# Editing an antibody Fv against CsgC

The target was the curli assembly protein CsgC from Methylobacterium.

Target sequence: MPSLTVDPPVLCRVVESRSAETTRLALRVEAPRGTAGRYSLVVRKSDPAGTATMQQGGGFDLAPGETRDVGNLTVSVLPNGQLRIDASVLIDGRKINCGHISIYDL

Starting Fv, numbered sequentially along each chain: VH: QVQLVQSGAEVKKPGASVKVSCKASGYTFTYYAMHWVRQAPGQGLEWMGWIDIGDGTPNYAQKVQGRVTMTADTSTSTAYMDLRSLRSDDTAVYYCARSDHDIGGFVWGQGTTVTVSS VL: DIVMTQTPLSLSVTPGQPASISCKSSQSLLWSLGITELYWYLQKPGQPPQLLIYEVSNRFSGVPDRFSGSGSGTDFTLKISRVEAEDVGIYYCMQGLEAPVTFGQGTKVEIK

Co-folded model of the target and the binder:
């Protein structure tokens, strides 16, 4: 019998939505049971205008069954640009990877 | 304001047990794990384990595995650490601690002195 | 487990002189770009640890500016620019990145 995976205290992912020249990024966290923790959302931009790093972090308290966008960033990316996104949650020494995503603007 | 208030000092004989309490206030108790850390006289801080209050699941440090039980009563917002088969080298100050989600690190209780002597 | 190693384990300092404490971790404490899970505590006799520095270099509220932290990755330093009598105690580094939470051995600071 394979071992059951231990349920993480939260599930998380980066949600992306694009408009003309802007990209909105949200760090979405789902808490099956009530949970508090810290999040980090880091976005590295590289485009013809240059490079930039934007970051957001903070604490959260989520009620049982709550889903929340705990982090939100909006980025302007010129054509042929690239975004690298690194998002995670830290709960009592448990790191939960919410995705390392590279997004290309073609 | 987050507060962790621990039970009073204990004097025990070898082979006995001790149960230390930690009453939490100023936050939602079930959203956080509770850590236990001890410090023998003249020694450093030693992590003993933690309990995830939300589901009651403990995790114990190897050195105390088999002798410790960590529990919580969510109706009184109180965490407990029960250490059995006491030895003289269990003489220490025992702290409860919670993660601080604003700045990281721990918020500490005031400590409970446990003395094990024959 | 992340091993935290402090040096020296003891310092005897003339009042008004600087002190420096090193903390090395067995692996990087970087959680995220710009956030490193390294903390400094001062423990005075009979008291629980008091937070001095969070996330490597940020002084906690009310901590005098003679305390400063620096470092990155695995190598960290706490400096006290001029040691005063109230600075006597045991200094600990702590990592909050991975359970089990671990501490340096402590550095006892005394006045000569």
């Amino acid at each position: 019998m394979p071992s059951l995976t231990v349920d993480p205290p939260v599930l998380c992912r980066v949600v992306e939505s694009r408009s003309a020249e802007t990209t909105r990024l949200a760090l979405r966290v789902e808490a099956p049971r009530g949970t508090a923790g810290r999040y980090s959302l880091v976005v590295r931009k590289s485009d013809p205008a240059g490079t930039a790093t934007m970051q957001q972090g903070g604490g959260f308290d989520l009620a049982p069954g709550e889903t929340r966008d705990v982090g939100n960033l909006t980025v302007s990316v010129l054509p042929n640009g690239q975004l690298r996104i690194d998002a995670s949650v830290l709960i009592d020494g448990r790191k939960i990877n919410c995705g390392h995503i590279s997004i290309y603007d073609l | 304001q987050v507060q962790l208030v621990q039970s009073g000092a204990e004097v025990k004989k070898p082979g006995a047990s001790v149960k230390v309490s930690c009453k939490a206030s100023g936050y939602t108790f079930t959203y956080y794990a509770m850590h236990w850390v001890r410090q023998a006289p003249g020694q450093g801080l030693e992590w003993m384990g933690w309990i995830d209050i939300g589901d009651g699941t403990p995790n114990y440090a190897q050195k105390v595995q088999g002798r410790v039980t960590m529990t919580a009563d969510t109706s009184t917002s109180t965490a407990y650490m029960d250490l059995r088969s006491l030895r003289s080298d269990d003489t220490a100050v025992y702290y409860c601690a919670r993660s601080d989600h604003d700045i990281g690190g721990f918020v500490w209780g005031q400590g409970t002195t446990v003395t094990v002597s024959s | 487990d992340i091993v935290m190693t402090q040096t020296p384990l003891s310092l005897s300092v003339t009042p008004g002189q600087p002190a420096s404490i090193s903390c090395k971790s067995s692996q990087s404490l970087l959680w995220s770009l710009g956030i490193t899970e390294l903390y400094w505590y001062l423990q005075k006799p009979g008291q629980p640890p008091q937070l001095l520095i969070y996330e490597v270099s940020n002084r906690f509220s009310g901590v005098p500016d003679r305390f400063s932290g620096s470092g990155s990755g695995t190598d960290f330093t706490l400096k006290i620019s001029r040691v005063e009598a109230e600075d006597v105690g045991i200094y600990y580094c702590m990592q909050g990145l991975e359970a089990p939470v671990t501490f340096g051995q402590g550095t006892k600071v005394e006045i000569k």

All structures and changes in binding described here were predicted by computer, and none was measured in the lab.

## The loops around target R38

Step 1 applied VH G54D/D55Q/H101Y and VL E37Q to the starting design, the first template, and the predicted effect was strongly negative. VH D55 had formed a salt bridge with target R33, and VL E37 another with target R38, while VH H101 hydrogen-bonded to the backbone of target A36. Neutralizing both acids may have mattered, but the variant could not be placed reliably, so its contacts were unknown.

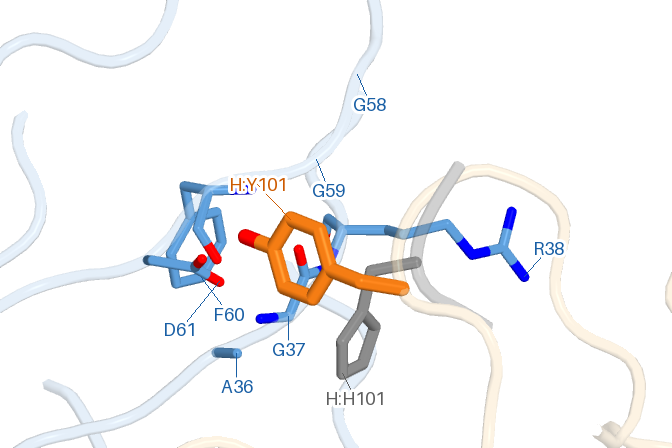
VH H101Y overlaid on the template's pose near target A36, G37 and R38, with the old side chain gray, the new one orange and target residues blue. Each close-up shows one of several predicted models, with close polar atoms joined by dashes; the text goes by what most predictions agree on, which may be fewer bonds.

In step 2, VH D100E with VL W31D made the modelled interaction much weaker. VL W31 had covered target R38, Y39, S40, V89, L90 and K95 and hydrogen-bonded to target S88, whereas VH D100 only grazed target R38. No dependable pose emerged. A short, charged aspartate presumably could not cover these strands as the broad indole ring had.

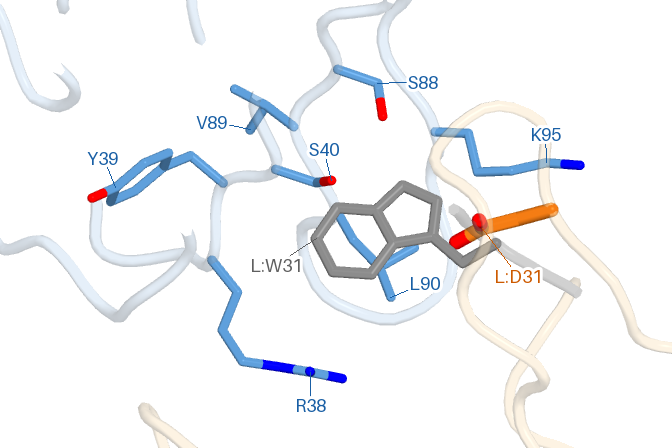
VL W31D superimposed on the template's pose beside target R38, S88 and L90.

Step 3 paired VH S99E with VL W31E, and predicted binding was about unchanged. The Fv, however, sat differently. VH E99 hydrogen-bonded to target N97, where the serine had engaged target D92, and VL E31 kept only the contact with target K95. The new arrangement may have offset the lost packing, so this did not show that glutamate could do the tryptophan's job. The template was retained.

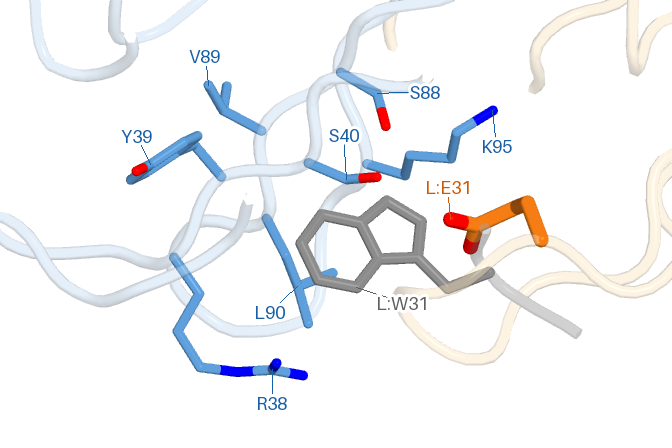
VL W31E with target S40, L90 and K95.

Step 4, VL W31Q/G34Q, was predicted to bind much more weakly. VL G34 had only brushed target Q55, so the tryptophan had far more to lose. Glutamine can hydrogen-bond but has no aromatic face, a plausible explanation that could not be checked without a reliable pose.

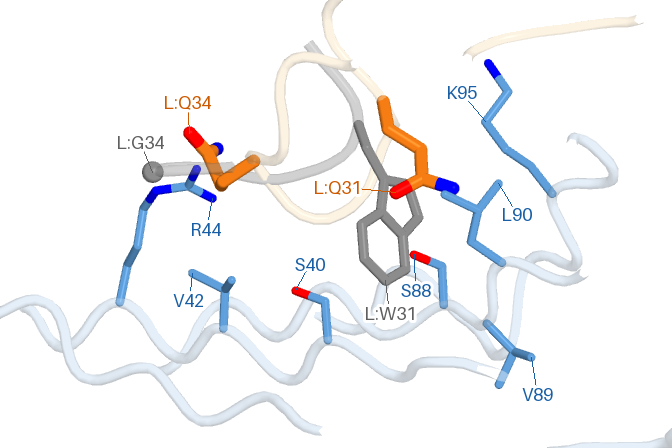
VL W31Q/G34Q overlaid on the template's pose near target S40, V42 and L90.

With VH H101K/D102E and VL L33V in step 5, the modelled interaction got stronger. VH K101 gave up the histidine's hydrogen bond and lay against target A36 and D61. A positive side chain may suit that acidic neighbor, although no salt bridge appeared. VH E102 just reached target R38 and G59, where the aspartate had made no steady contact. VL V33 still touched target V42 and added a backbone hydrogen bond to target Q55, while VL L97 lost contact with target K95. All three edits entered the template, with no way to divide the credit.

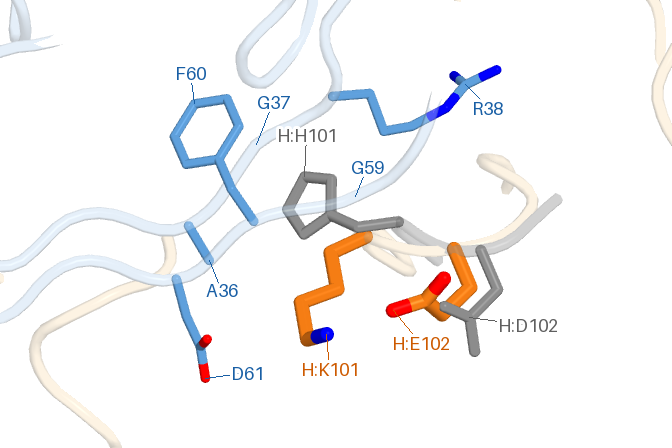
VH H101K/D102E beside target A36, R38, G59 and D61.

## The target loops bearing R33 and D92

Step 6 combined VH Y32I/D52Y/G104W with VL E98L and had a large negative predicted effect. VH Y32 had rested on target A36, and VH D52 had paired with target R33 and R94; the other two positions were peripheral. The complex was too uncertain to interpret, but lost charge pairing or added bulk near target R38 could have contributed.

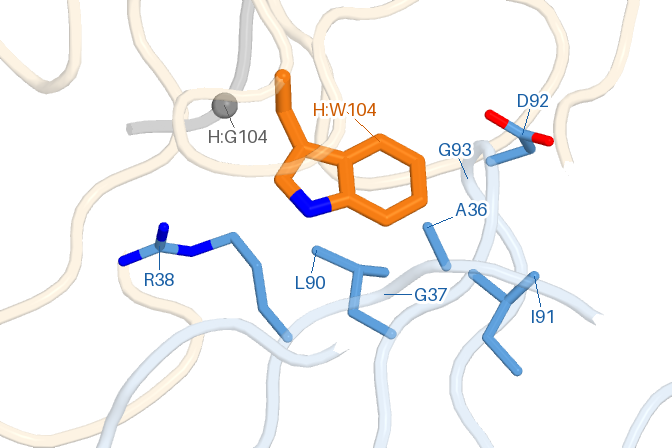
VH G104W near target R38, L90 and D92.

In step 7, VH Y31R/D55A with VL W31D was predicted to bind far more weakly. VH Y31 had spread across target G34, T35 and D61 through P64, and VH D55 had paired with target R33. No trustworthy pose was found, perhaps because broad aromatic contacts were removed from both chains at once.

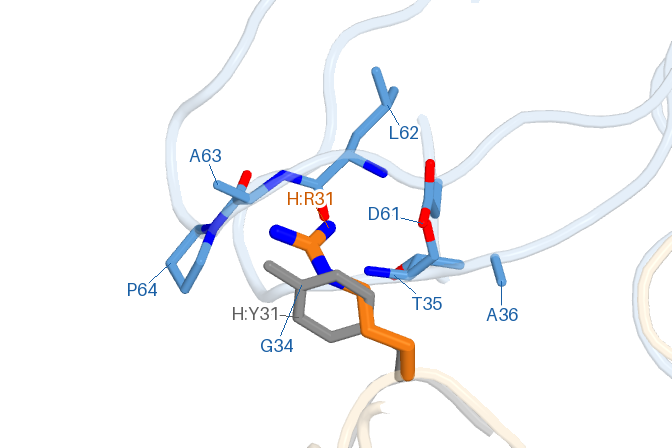
VH Y31R laid over the template's pose at target T35, D61 and P64.

Step 8 joined VH D55A to VL E55Q, and the predicted effect was positive. VH A55 still touched target R33 without the salt bridge, and VL Q55 only skimmed target R38, the glutamate's former salt-bridge partner. VH W50 also lost contact with target D92. These losses did not explain the gain, but they suggested that neither salt bridge was essential and that VH D55A was unlikely to be the main problem in step 7. Both edits were carried forward.

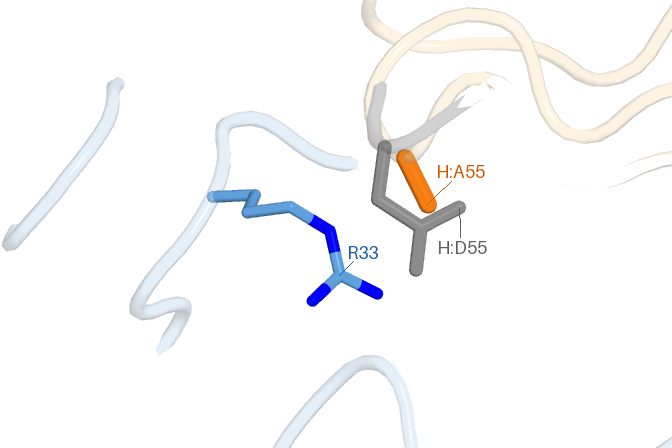
VH D55A next to target R33.

Step 9, VH T30H/A33G with VL G96D/A99N, was predicted to bind more tightly. Where the alanine had leaned on target D92, VH G33 hydrogen-bonded to it through its backbone. VL N99 bonded to the backbone of target D92, replacing a backbone bond to target G93, and VH W50 regained its contact with target D92. VH H30 and VL D96 stayed marginal. A better fit around this target aspartate was a plausible cause, though no edit was isolated. This design became the template.

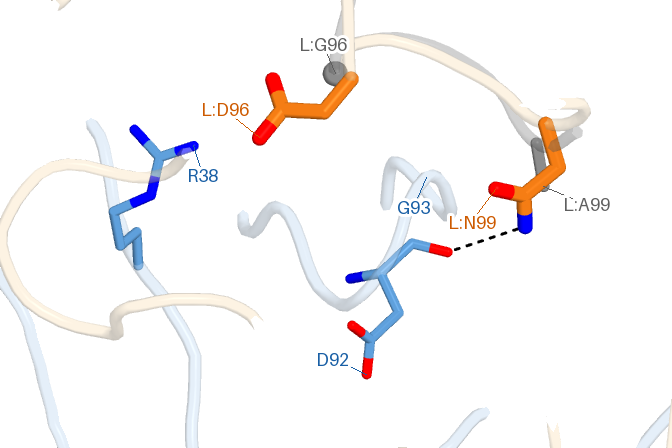
VL G96D/A99N with target R38, D92 and G93.

## CDR-L1 and the target strands

VH I103M with VL W31H, in step 10, left the modelled interaction much weaker. VH I103 had hardly reached target R38, while VL W31 still spanned the strands. Histidine is aromatic but smaller and more polar than tryptophan, and may have covered too little surface. The variant's placement was unresolved.

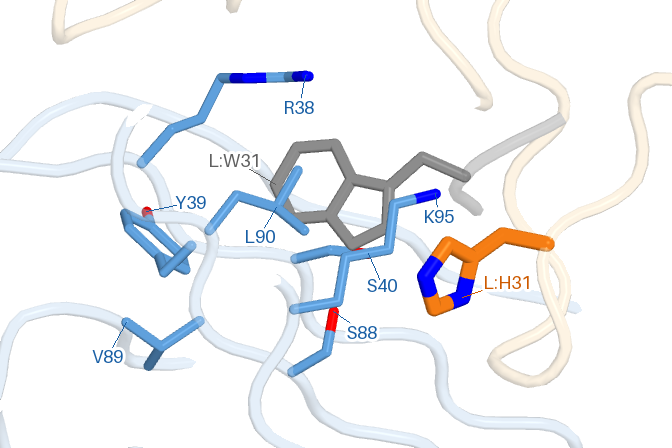
VL W31H among target R38, S88, L90 and K95.

Step 11 made VL W31Y/S32R/V33A/N99D, with a sharply negative predicted effect. Besides the tryptophan, it replaced the residues that hydrogen-bonded to target S40, touched target V42 and bonded to the backbone of target D92. An added acid might repel that aspartate, but with so many edits and no credible pose, the cause stayed open.

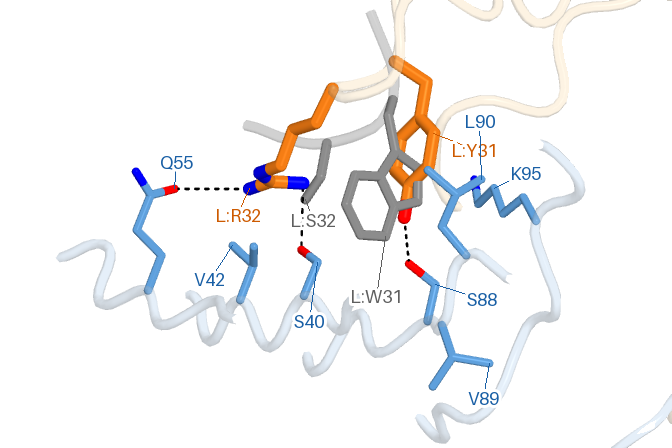
VL W31Y/S32R near target S40, V42 and S88.

In step 12, VH G54D with VL S32K was predicted to bind much more weakly. VH G54 had scarcely met target R33, and VL S32 had hydrogen-bonded to target S40. A long, positive side chain may not fit the serine's place, consistent with the arginine in step 11. However, VH G54D had also featured in step 1, and no reliable structure separated the possibilities.

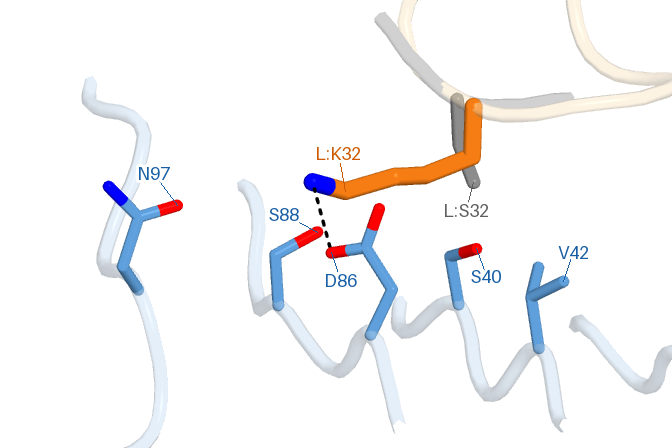
VL S32K beside target S40, D86 and S88.

Step 13 brought together VH D100Q and VL W31I/E37Y, and the modelled interaction weakened greatly. VL E37 had paired with target R38 and lain against target L90, both also contacted by VL W31. The new contacts were uncertain, but tyrosine cannot form that salt bridge, and isoleucine lacks both the indole's flat face and its hydrogen-bond donor.

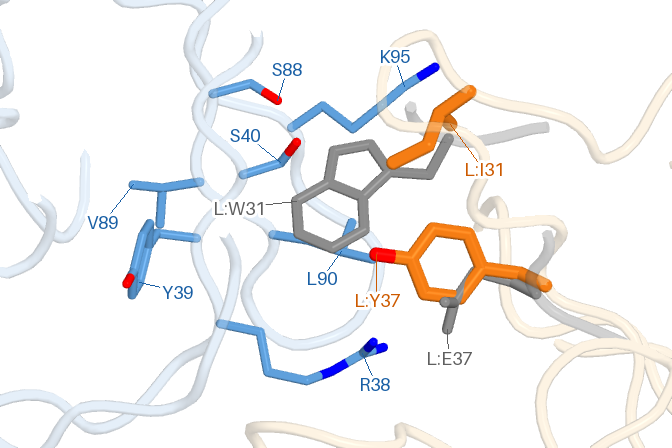
VL W31I/E37Y superimposed on the template's pose at target R38, S88 and L90.

## CDR-H1 and the wider interface

For step 14, VH Y31G/H35K with VL L97F, the predicted effect was strongly negative. In the template, VH H35 hydrogen-bonded to target D92, and VL L97 was again touching target K95. Glycine also removed the whole VH Y31 side chain from the target loops. Any of these changes could have hurt, and no convincing pose was available to distinguish them.

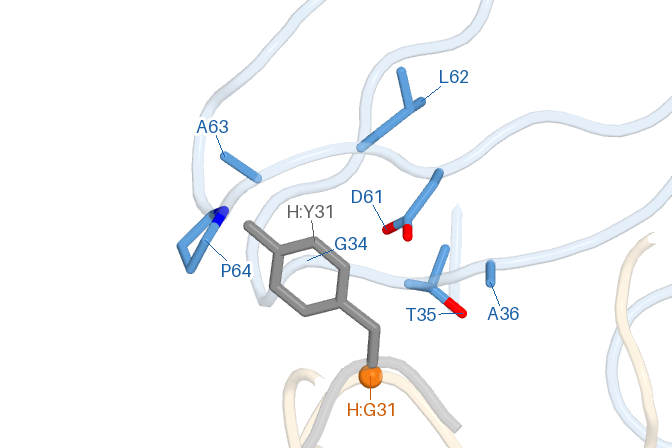
VH Y31G with target G34, T35, D61 and P64.

Step 15, VH Y31R/E102D/G104S, was predicted to bind far more weakly. VH R31 kept the backbone bond to target A36 and gained a salt bridge to target D61 and a hydrogen bond to the backbone of target L62, but lost the tyrosine's packing against target G34, D61 and P64. VH D102 and S104 no longer grazed target R38. Even with VH Y32 bonding to target D61 and VH K101 touching target F60, the gains apparently did not repay the losses.

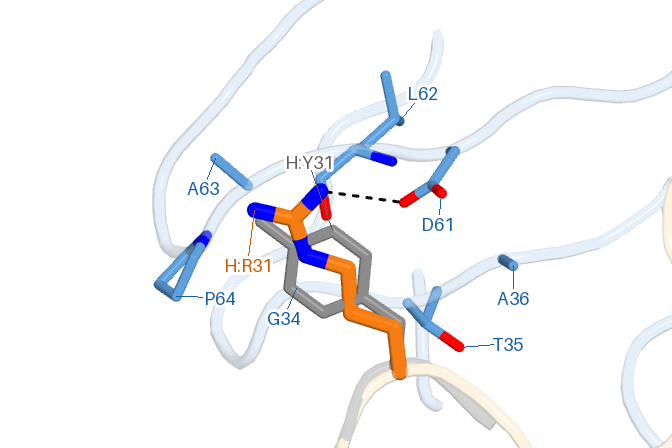
VH Y31R beside target A36, D61 and L62.

In step 16, VH Y31N/G33A/G54Y with VL N99H made the modelled interaction much weaker. VH N31 added hydrogen bonds but covered less than the tyrosine, and VH A33 lacked the glycine's bond to target D92. VH Y54 settled against target R33, and VL H99 kept the bond to the backbone of target D92. Elsewhere, VH H35 lost its bond to target D92, VH W50 left target R94, and VH D52 switched from target R94 to R33. A looser hold on target D92 and R94 may have contributed.

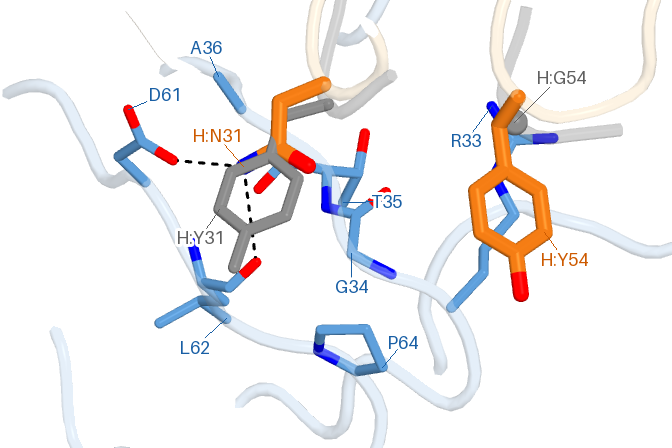
VH Y31N/G54Y near target R33, T35 and D61.

Step 17 introduced VL W31Q/I35E, and predicted binding became far weaker. VL I35 had made only glancing contact with target R38 and S40. As in step 4, glutamine replaced the tryptophan and no dependable pose resulted, which pointed toward the shared edit without proving it responsible.

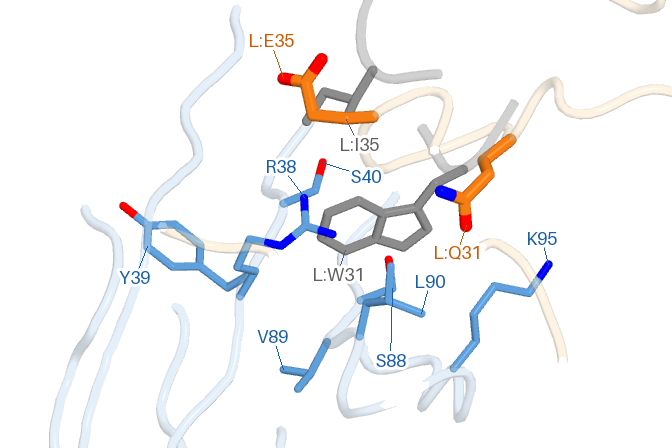
VL W31Q/I35E overlaid on the template's pose by target R38, S40 and L90.

Step 18 combined VH G33H/G104W with VL E98Q, and the predicted effect was large and negative. VH H33 hydrogen-bonded to target D92, VH W104 added packing against target G37 and R38, and VL Q98 remained peripheral. Yet VH W50 lost target D92 and R94, VH D52 again switched to target R33, and VL D96 came close to the like-charged target D92. The added bulk may have displaced more useful contacts than it created.

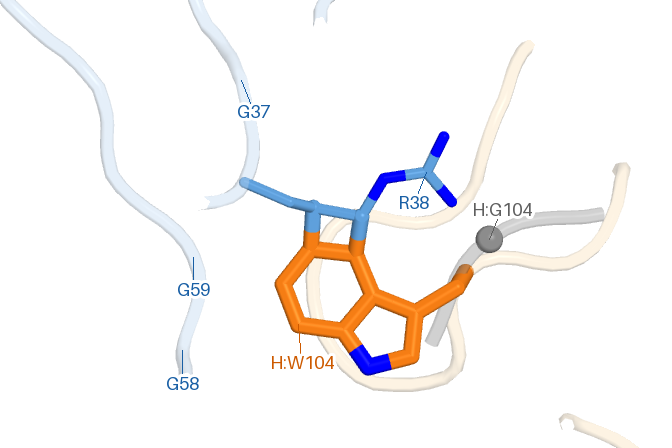
VH G104W with target G37, R38 and G59.

## The whole interface

The best design was the template from step 9, predicted to bind far more tightly than the start, with a confidently modelled interface. It carried VH T30H/A33G/D55A/H101K/D102E and VL L33V/E55Q/G96D/A99N.

Final sequence: VH: QVQLVQSGAEVKKPGASVKVSCKASGYTFHYYGMHWVRQAPGQGLEWMGWIDIGAGTPNYAQKVQGRVTMTADTSTSTAYMDLRSLRSDDTAVYYCARSDKEIGGFVWGQGTTVTVSS VL: DIVMTQTPLSLSVTPGQPASISCKSSQSLLWSVGITELYWYLQKPGQPPQLLIYQVSNRFSGVPDRFSGSGSGTDFTLKISRVEAEDVGIYYCMQDLENPVTFGQGTKVEIK

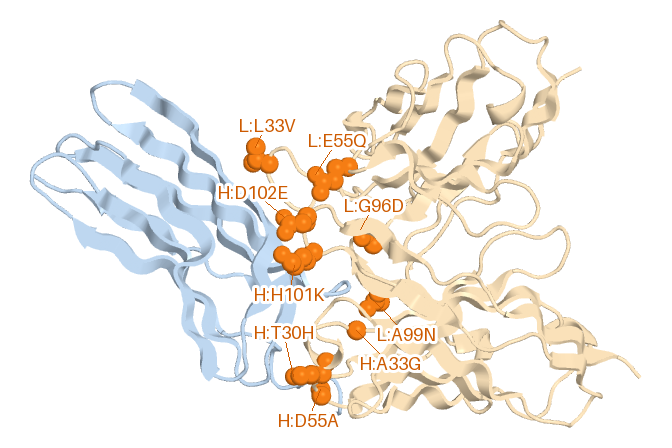
The final complex, with the target pale blue, the binder pale orange and side chains that differ from the start as orange spheres.

Because edits always came in groups, preferences at single positions remained inferences. The predictions favored two broad aromatic contacts: VL W31 on the target strands and VH Y31 across the target loops. Beside the tryptophan, they favored a small hydrogen-bonding VL S32, a compact hydrophobic VL V33 and an acidic VL E37 facing target R38. VH K101 appeared to suit the neighborhood of target D61.

Around target D92, the favored design offered hydrogen bonds from VH G33, H35 and S99 and from VL N99, while aromatic VH W50 and acidic VH D52 held target R94. The salt bridges from VH D55 and VL E55 were dispensable.

The predictions argued against replacing either VL W31 or VH Y31; the only such variant that held level adopted another pose. They also disfavored designs with long basic side chains at VL 32, larger residues in place of glycine at VH 33, 54 or 104, or new contacts gained at the expense of those around target D92 and R94.